Editing a nanobody against a ChrR-like cupin

The surface this nanobody covers is a patch of strands and loops on a ChrR-like cupin domain-containing protein from an unclassified Paraburkholderia. It mixes hydrophobic side chains with charged ones and stretches of accessible backbone. All structures and binding effects described here are computed predictions, and none has been measured.

Target sequence: MLIKRQTETEWIEAGVPGVQNAILWGTKQGDGGHLTRFEANARAPRHSHVGAWEQIYVVQGHLKLGGIDIRTGDTVYSQGDDEHDAVAIEETIVLVTHHGGTQPGE

Starting nanobody: QVQLVESGGGSVQAGGSLRLSCAASGSGFSVLYWGWFRQAPGKEREGVAALPVGLGTKYYANSVKGRFTVSLDNAKNTVYLQMNSLKPEDTALYYCAAATIDDDDGEPSPAKLYWGQGTQVTVSA

A model of the two together, with the target as the first chain:
Amino acid sequence: MLIKRQTETEWIEAGVPGVQNAILWGTKQGDGGHLTRFEANARAPRHSHVGAWEQIYVVQGHLKLGGIDIRTGDTVYSQGDDEHDAVAIEETIVLVTHHGGTQPGE
Amino acid sequence: QVQLVESGGGSVQAGGSLRLSCAASGSGFSVLYWGWFRQAPGKEREGVAALPVGLGTKYYANSVKGRFTVSLDNAKNTVYLQMNSLKPEDTALYYCAAATIDDDDGEPSPAKLYWGQGTQVTVSA
């Protein structure tokens, strides 16, 4: 059993304005989980896990992913061939879980 | 437990190049994610480049895309930042961060974030 306490969450800038990541857990095989936090109107470039899959859960807020609105409590599943930007309509936090040996983005 | 050591900073004329290194030392860990960051005097820290380990895709700030390249020697736990076509606006303290896990034979581990102390880059007009 793995526990990452919310009080141990450490935010780091993602390299794009208004976007931060908090890496929660992982394996040396490339599985893992992280949080991504968006300021309102922030944009993150397209990313995917080549040869793997990811799940995005909206913890709070409103994200437009490839023109599709996803909101608090919504879940998105994608594999490495999905290509679209994320745009936050309001301040948004998502949980990203990925499995397989691949990275965010291409 | 994990210590990050940057090197390769210095002074250079505009248009020049520098290569930064960041080595993670210690034992019993794996790095999940590397990041390069910079902070100029009087400005907020900004992300410059990121490299998730085990993945082929890198991220770059728009201001450095096409000029900077991040790379990894995973066997040495060392990340590099090649900085070409440097501009005076690139003058800053550059530092790396690494999200690490305990190397527990492939078992899931909580991540812990470590920061380097930084290396100065100064670009003259």

Residues are numbered sequentially along each chain, without an antibody numbering scheme. At the start, the binder's CDR3 loop lies along target Ile23 to Lys28, with binder Ser109 and Ala111 making backbone hydrogen bonds to target Gly26 and Leu24. Framework residues Phe37 and Trp115 cover target Ile12, and binder Arg45 forms a salt bridge with target Glu13.

In each round, a script edits the best binder so far, called the incumbent, and the result is compared with it.

Problem: What happens with Y59F in CDR2 and G106F in CDR3?

Solution: Predicted affinity is about the same, so the starting design stays. Binder Tyr59 only grazes target Pro45, and phenylalanine, lacking the hydroxyl, just brushes target Ala14, Val16 and His47. Position 106 loses its faint contact with target Thr27 to Gln29. Neither new ring finds much surface to bury.

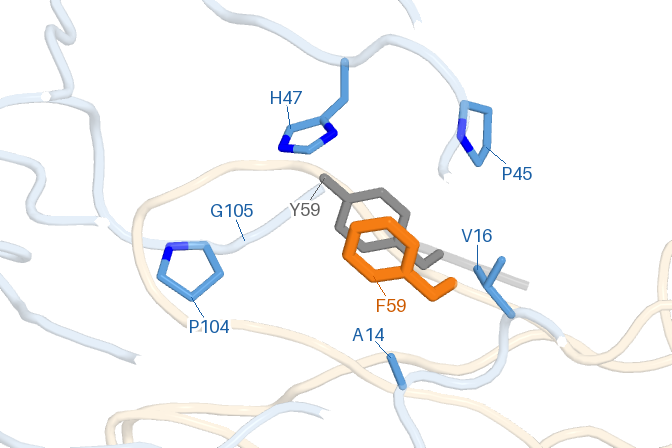
Y59F near target Ala14, Val16, Pro45 and His47, with the old side chain gray, the new one orange and target residues blue. Only one of the repeated predictions is pictured each time, with dashes for its possible hydrogen bonds; some don't hold up in repeat predictions, and the text doesn't count them.

Problem: Does K112Y, in CDR3, make a difference?

Solution: Little change in affinity is expected, and the edit is dropped. Binder Lys112 has no lasting contact with the target, and tyrosine merely skims target Lys4. Next door, binder Ala111 loses its packing against target Leu24.

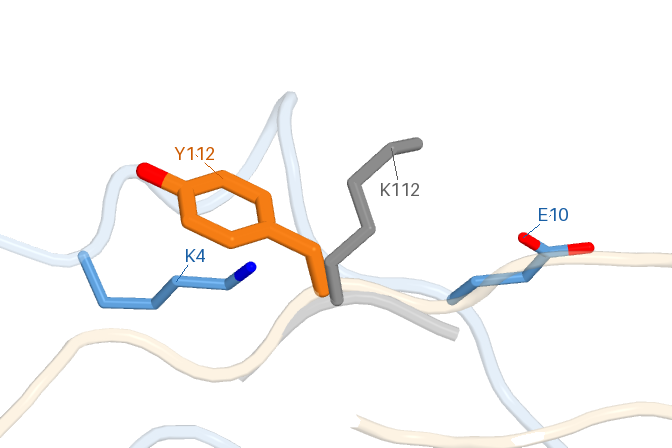
K112Y with target Lys4 and Glu10.

Problem: How do the CDR3 edits S109D and L113W fare together?

Solution: They are expected to reduce affinity and are not kept. Aspartate preserves serine's backbone hydrogen bond to target Gly26. Tryptophan touches target Glu10 and Ile12, as leucine does, and also reaches Ile23. However, binder Arg45 loses its salt bridge and binder Ala111 its packing against target Leu24, so the bulkier ring may unsettle its neighbours.

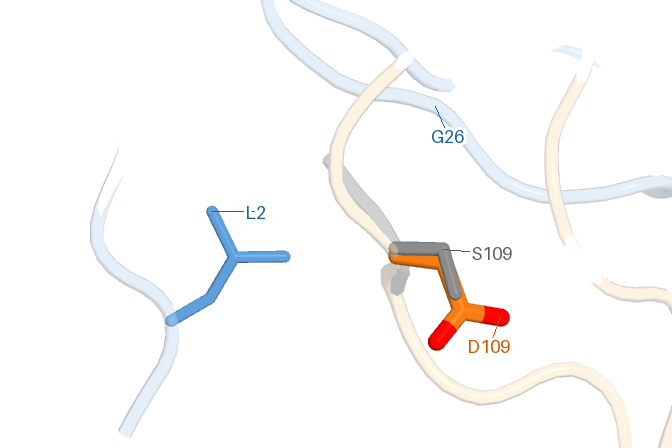
S109D with target Leu2 and Gly26.

Problem: What about L32S in CDR1 with T57S in CDR2?

Solution: A large reduction in affinity is expected, and the incumbent stands. Binder Leu32 rests against target Gly26, while binder Thr57 has no stable partner. The edited binder cannot be placed reliably on the target. Losing leucine's hydrophobic cover is a plausible cause, though the edits are not separated.

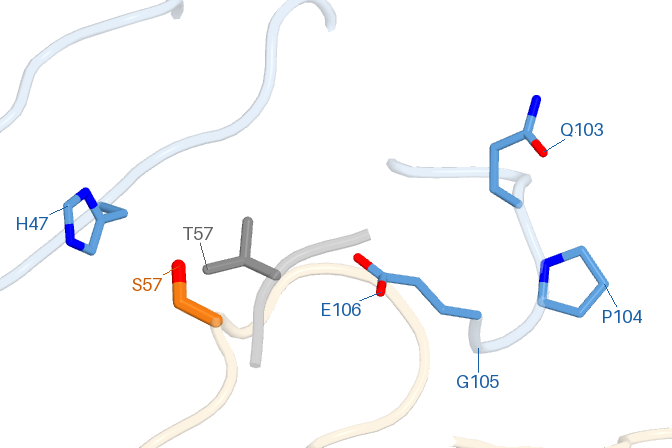
T57S with target His47 and Gln103 to Glu106.

Problem: What does A99F do in CDR3?

Solution: This edit is expected to enhance affinity, and it enters the incumbent. Alanine reaches only target Ile23, whereas phenylalanine also lies against target Glu10, Ile12 and Ala22. The ring appears to fill room between the isoleucines that a methyl group leaves empty, outweighing the lost contact between binder Leu32 and target Gly26.

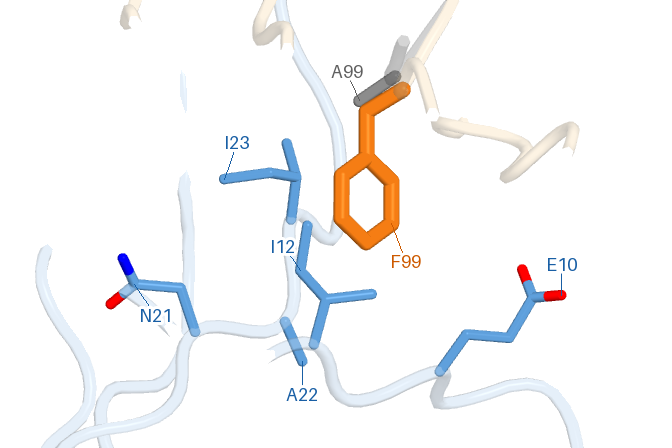
A99F among target Glu10, Ile12, Asn21, Ala22 and Ile23.

Problem: Where do G56W in CDR2 and L113H in CDR3 lead?

Solution: The pair is expected to reduce affinity sharply and is discarded. Binder Gly56 hardly meets target Gly105, while tryptophan contacts target Ile23, His34 and His98. Histidine at 113 still hydrogen bonds to target Glu10 but gives up leucine's contact with Ile12. Binder Trp115 also leaves that isoleucine, and the Arg45 salt bridge disappears. Uncovering target Ile12 may cost more than the new ring earns.

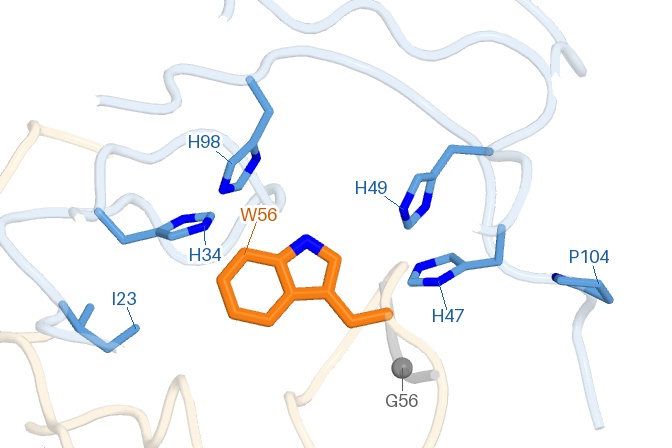
G56W with target Ile23, His34, His47, His49 and His98.

Problem: What follows from Y33P in CDR1 and G106E in CDR3?

Solution: Expected affinity falls, so neither is adopted. Binder Tyr33 lies against target Ile12 and Ile23 and hydrogen bonds to Asn21, while proline retains only Ile23. Glutamate at 106 loses glycine's glancing contacts. CDR2 gains contacts with target His34 and Thr102, apparently too little to compensate.

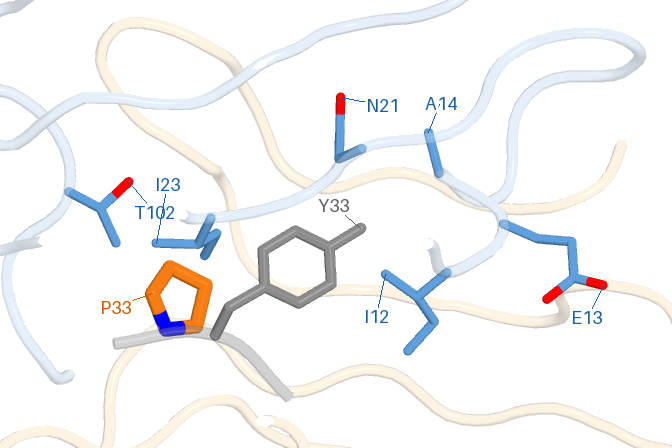
Y33P with target Ile12, Asn21, Ile23 and Thr102.

Problem: How does the binder respond to L55Q in CDR2 and F99K in CDR3?

Solution: Affinity is expected to drop steeply, and the incumbent remains. Binder Leu55 sits against target His98, and binder Phe99 spans target Ile12 and Ile23. With both replaced, no dependable complex emerges. Burying lysine's charge between isoleucines would be costly, though the glutamine may contribute too.

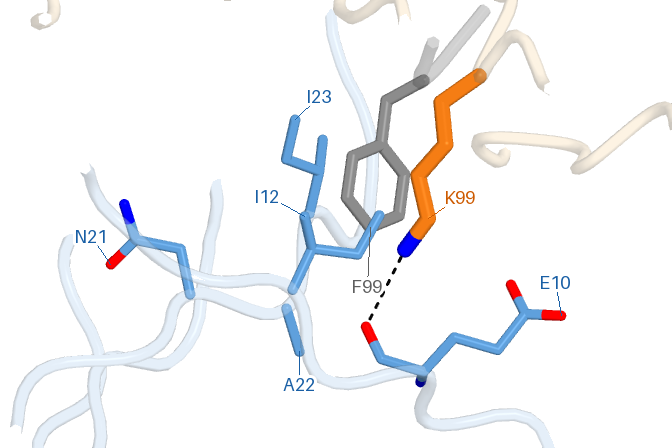
F99K with target Glu10, Ile12, Ala22 and Ile23.

Problem: What is the effect of I101L and G106Q, both in CDR3?

Solution: These edits are expected to reduce affinity and are left behind. Leucine meets target Gly26 and Thr27 just as isoleucine does, and glutamine loses the marginal contacts of binder Gly106. The contacts do not explain the decline.

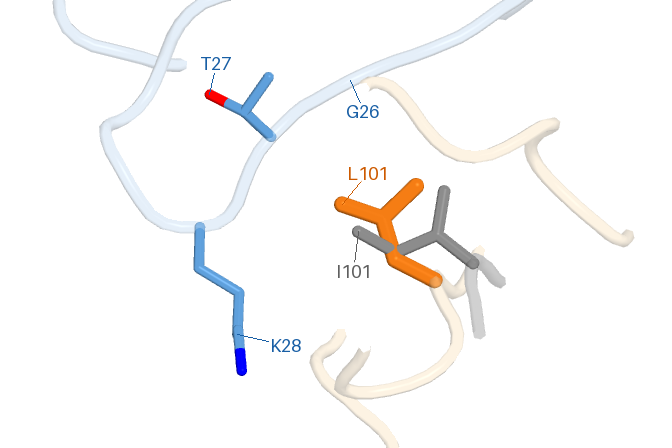
I101L beside target Gly26, Thr27 and Lys28.

Problem: And if I101L comes with L55M in CDR2?

Solution: Again the prediction is reduced affinity, and nothing is carried forward. Position 55 trades target His98 for His49 and Ala52, while position 101 keeps its partners. I101L is common to both setbacks, hinting that isoleucine's branching near the backbone matters, but it is never tried alone.

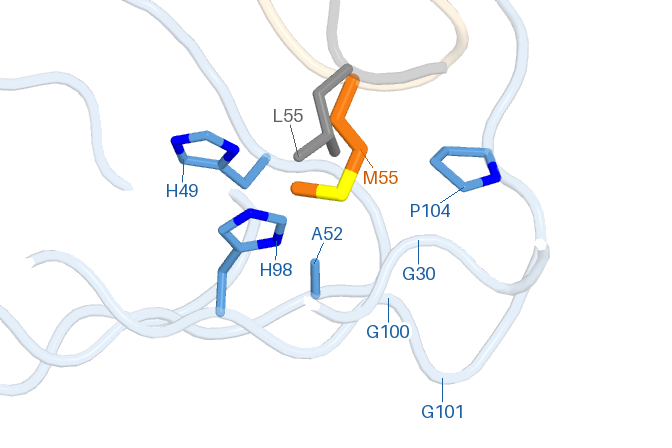
L55M with target His49, Ala52 and His98.

Problem: What comes of Y33H in CDR1 with G106L in CDR3?

Solution: The combination is expected to reduce affinity and is set aside. Histidine keeps target Ile23 but loses tyrosine's contact with Ile12 and hydrogen bond to Asn21. Leucine at 106 finds no lasting partner. Proline at 33 loses the same interactions, suggesting that the site needs tyrosine's reach and hydroxyl.

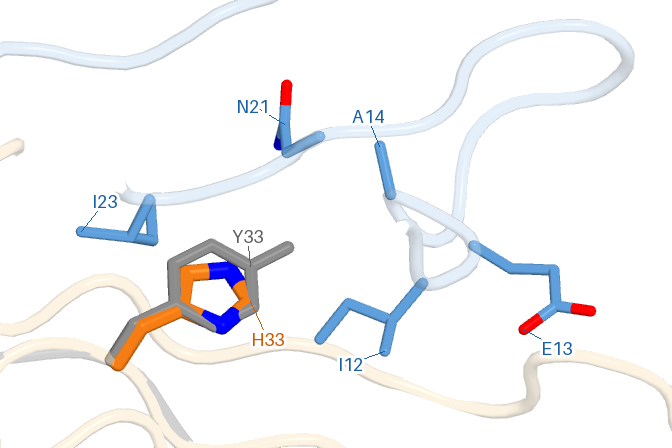
Y33H with target Ile12, Asn21 and Ile23.

Problem: Does G54M, in CDR2, change anything?

Solution: Affinity is expected to hold roughly steady, and the incumbent is retained. Binder Gly54 skirts target Thr102 to Pro104, whereas methionine settles against target Gly30. There seems to be room for a side chain, with little reward for a long hydrophobic one.

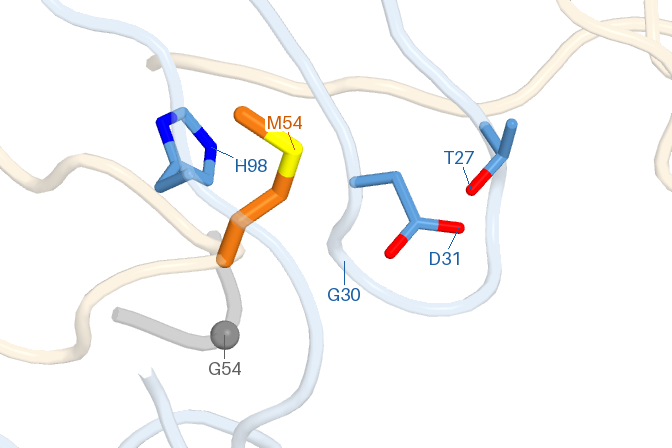
G54M with target Thr27, Gly30, Asp31 and His98.

Problem: How do I101N and L113N work out in CDR3?

Solution: A severe loss of affinity is predicted, so both are rejected. Binder Ile101 normally covers target Gly26 and Thr27, and binder Leu113 covers Glu10 and Ile12. The asparagine version yields no trustworthy binding arrangement, probably because small polar amides substitute poorly for this hydrophobic packing.

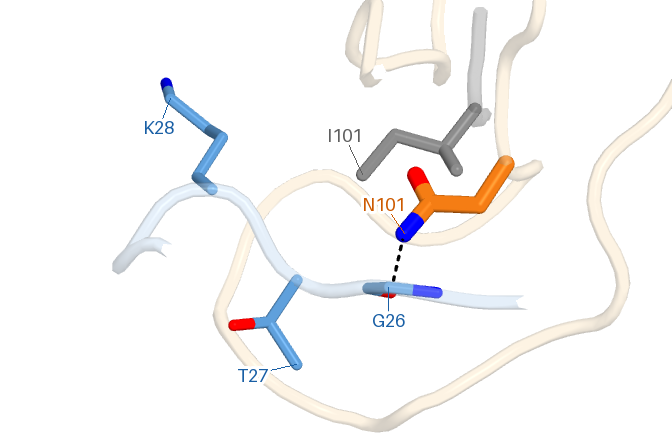
I101N with target Gly26, Thr27 and Lys28.

Problem: What do G54S in CDR2 and P110L in CDR3 bring?

Solution: Together they are expected to enhance affinity, and both join the incumbent. Serine moves position 54 against target Gly30, and binder Val53 gains contact with target Pro104. Leucine extends proline's contact with target Leu2 to Ile3. Better cover of the target's hydrophobic N-terminus is a reasonable explanation, but either edit could be responsible.

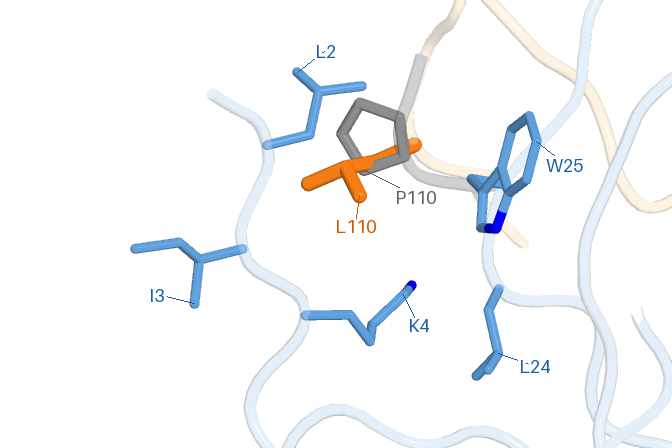
P110L with target Leu2, Ile3, Lys4, Leu24 and Trp25.

Problem: What happens when CDR3 takes S109G and L110W?

Solution: Much weaker binding is expected, and the incumbent is unchanged. Glycine keeps the backbone bond to target Gly26. Tryptophan adds target Lys4, Leu24 and Trp25 to leucine's partners and hydrogen bonds to the Ile3 backbone. Binder Leu32 gains contacts too, but binder Val53, Phe99 and Ile101 lose target Pro104, Ala22 and Gly26, respectively. The large ring may displace the loop, or glycine may loosen it.

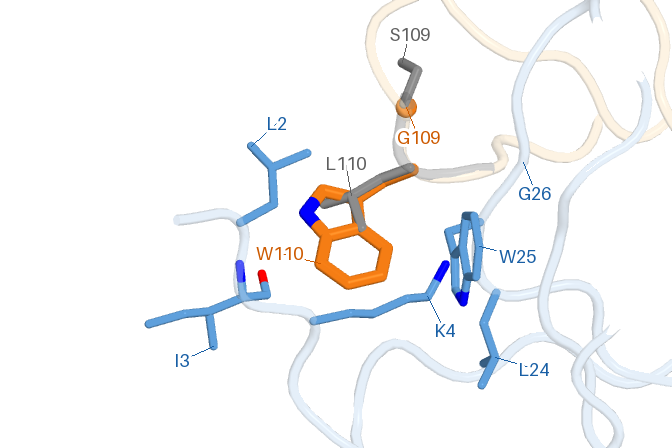
L110W and S109G with target Leu2 to Lys4 and Leu24 to Gly26.

Problem: What is the result of P52F in CDR2 and E107N in CDR3?

Solution: The pair is expected to enhance affinity, giving a new incumbent. Binder Pro52 has no consistent partner, but phenylalanine nestles against target Asn21, Ile23 and His34. Position 107 only brushes target Gly26 and Thr27, before and after. Binder Leu32 gains target Ile23 and Gly26, and binder Ser54 bonds to the Gly30 backbone, although binder Leu55 loses packing against His49. The ring is the more visible explanation, but removing a charge may also help.

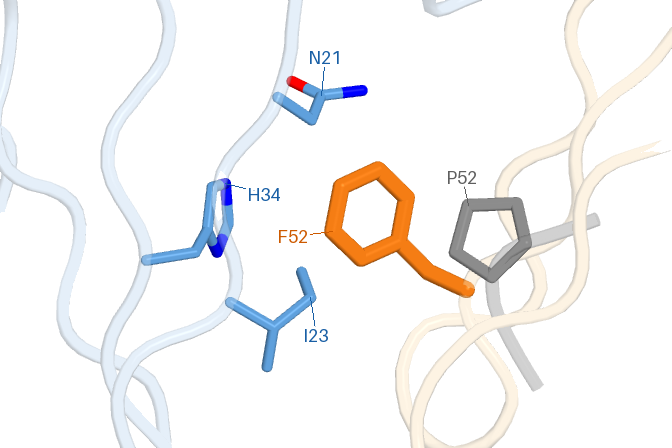
P52F with target Asn21, Ile23 and His34.

Problem: What does A111F do in CDR3?

Solution: It is expected to reduce affinity greatly and is not retained. Binder Ala111 tucks against target Ile23 and Leu24, and its backbone hydrogen bonds to Lys4 and Leu24. With phenylalanine, the modelled binder has no convincing placement. Such a close backbone approach probably leaves no room for a ring.

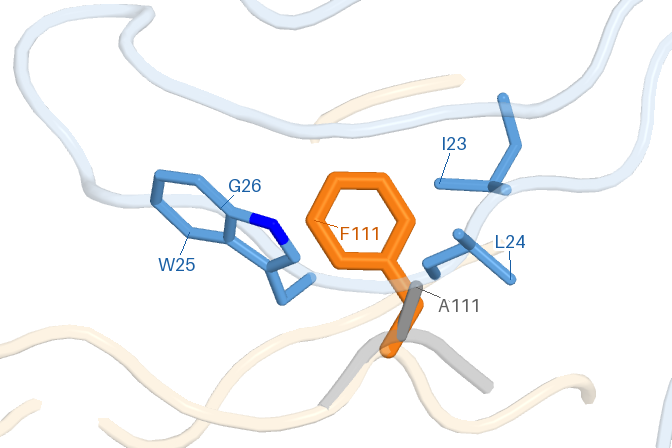
A111F with target Ile23 to Gly26.

Problem: How do T57L in CDR2 and F99I in CDR3 turn out?

Solution: Predicted affinity falls a long way, and the incumbent holds. Binder Thr57 by now hydrogen bonds to the backbone of target His47, and leucine loses that bond. Isoleucine at 99 keeps only target Ile23, as alanine does at the start. Binder Leu32 loses its contacts and Tyr33 its hydrogen bond. Hydrophobic character alone seems insufficient at 99, though T57L may share the blame.

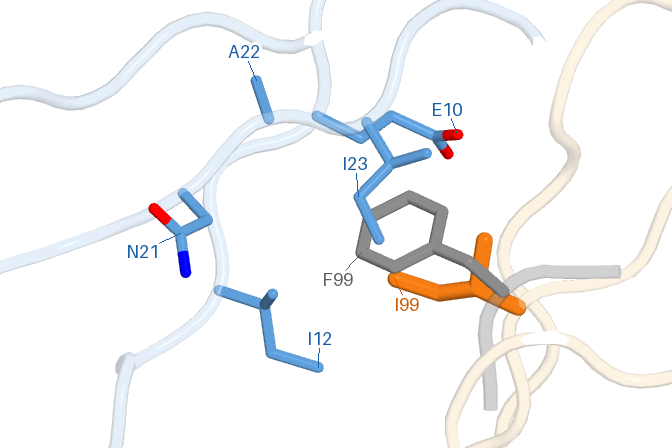
F99I with target Glu10, Ile12, Ala22 and Ile23.

Problem: What about S30R in CDR1 with L55Y in CDR2?

Solution: They are expected to reduce affinity and are not adopted. Arginine presses against target Lys28, which serine only grazes, bringing like charges together. Tyrosine keeps target His98 and hydrogen bonds to Glu54, but exchanges leucine's backbone bond with His49 for packing. Binder Leu32, Ser54 and Asp103 also lose interactions with target Gly26, Gly30 and Lys28, respectively, which may outweigh the gains.

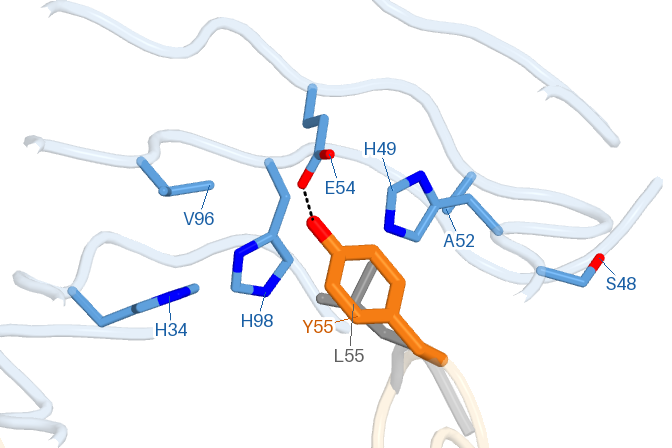
L55Y with target His34, His49, Glu54 and His98.

The best design overall carries P52F, G54S, A99F, E107N and P110L. It is expected to bind far more strongly than the starting nanobody, and its interface is predicted with confidence.

Final nanobody: QVQLVESGGGSVQAGGSLRLSCAASGSGFSVLYWGWFRQAPGKEREGVAALFVSLGTKYYANSVKGRFTVSLDNAKNTVYLQMNSLKPEDTALYYCAAFTIDDDDGNPSLAKLYWGQGTQVTVSA

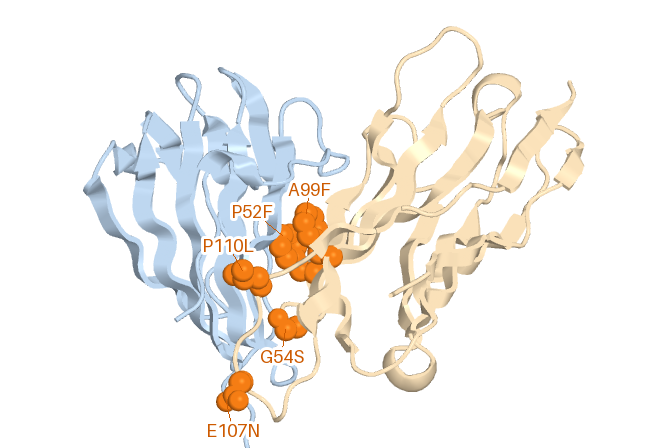
The final complex, with the target pale blue, the binder pale orange and side chains that differ from the start shown as orange spheres.

The predictions favor a binder that covers target Ile12 and Ile23 with well-fitted hydrophobic side chains. Phenylalanine at binder position 99 has the clearest support, with Leu32, Tyr33, Phe37, Phe52, Leu113 and Trp115 completing the cover. They favor leucine at 110 beside the target's N-terminus, isoleucine at 101 over target Gly26 and Thr27, and a small alanine at 111 where the backbones meet.

Around that core, the favored design keeps salt bridges from binder Arg45 to target Glu13 and from binder Asp103 to target Lys28. Binder Tyr33 bonds to target Asn21, the small polar Ser54 and Thr57 reach the target backbone at Gly30 and His47, and binder Leu55 lies against target His98.

The predictions argue against bulk at binder position 111 and, less firmly because the edits come in pairs, against tryptophan at 56, 110 or 113, shorter side chains at 33, and polar replacements in the hydrophobic core. Larger side chains at 106 and tyrosine at 112 show no benefit. On this surface, an added contact is most promising when it leaves the surrounding packing and hydrogen bonds largely intact.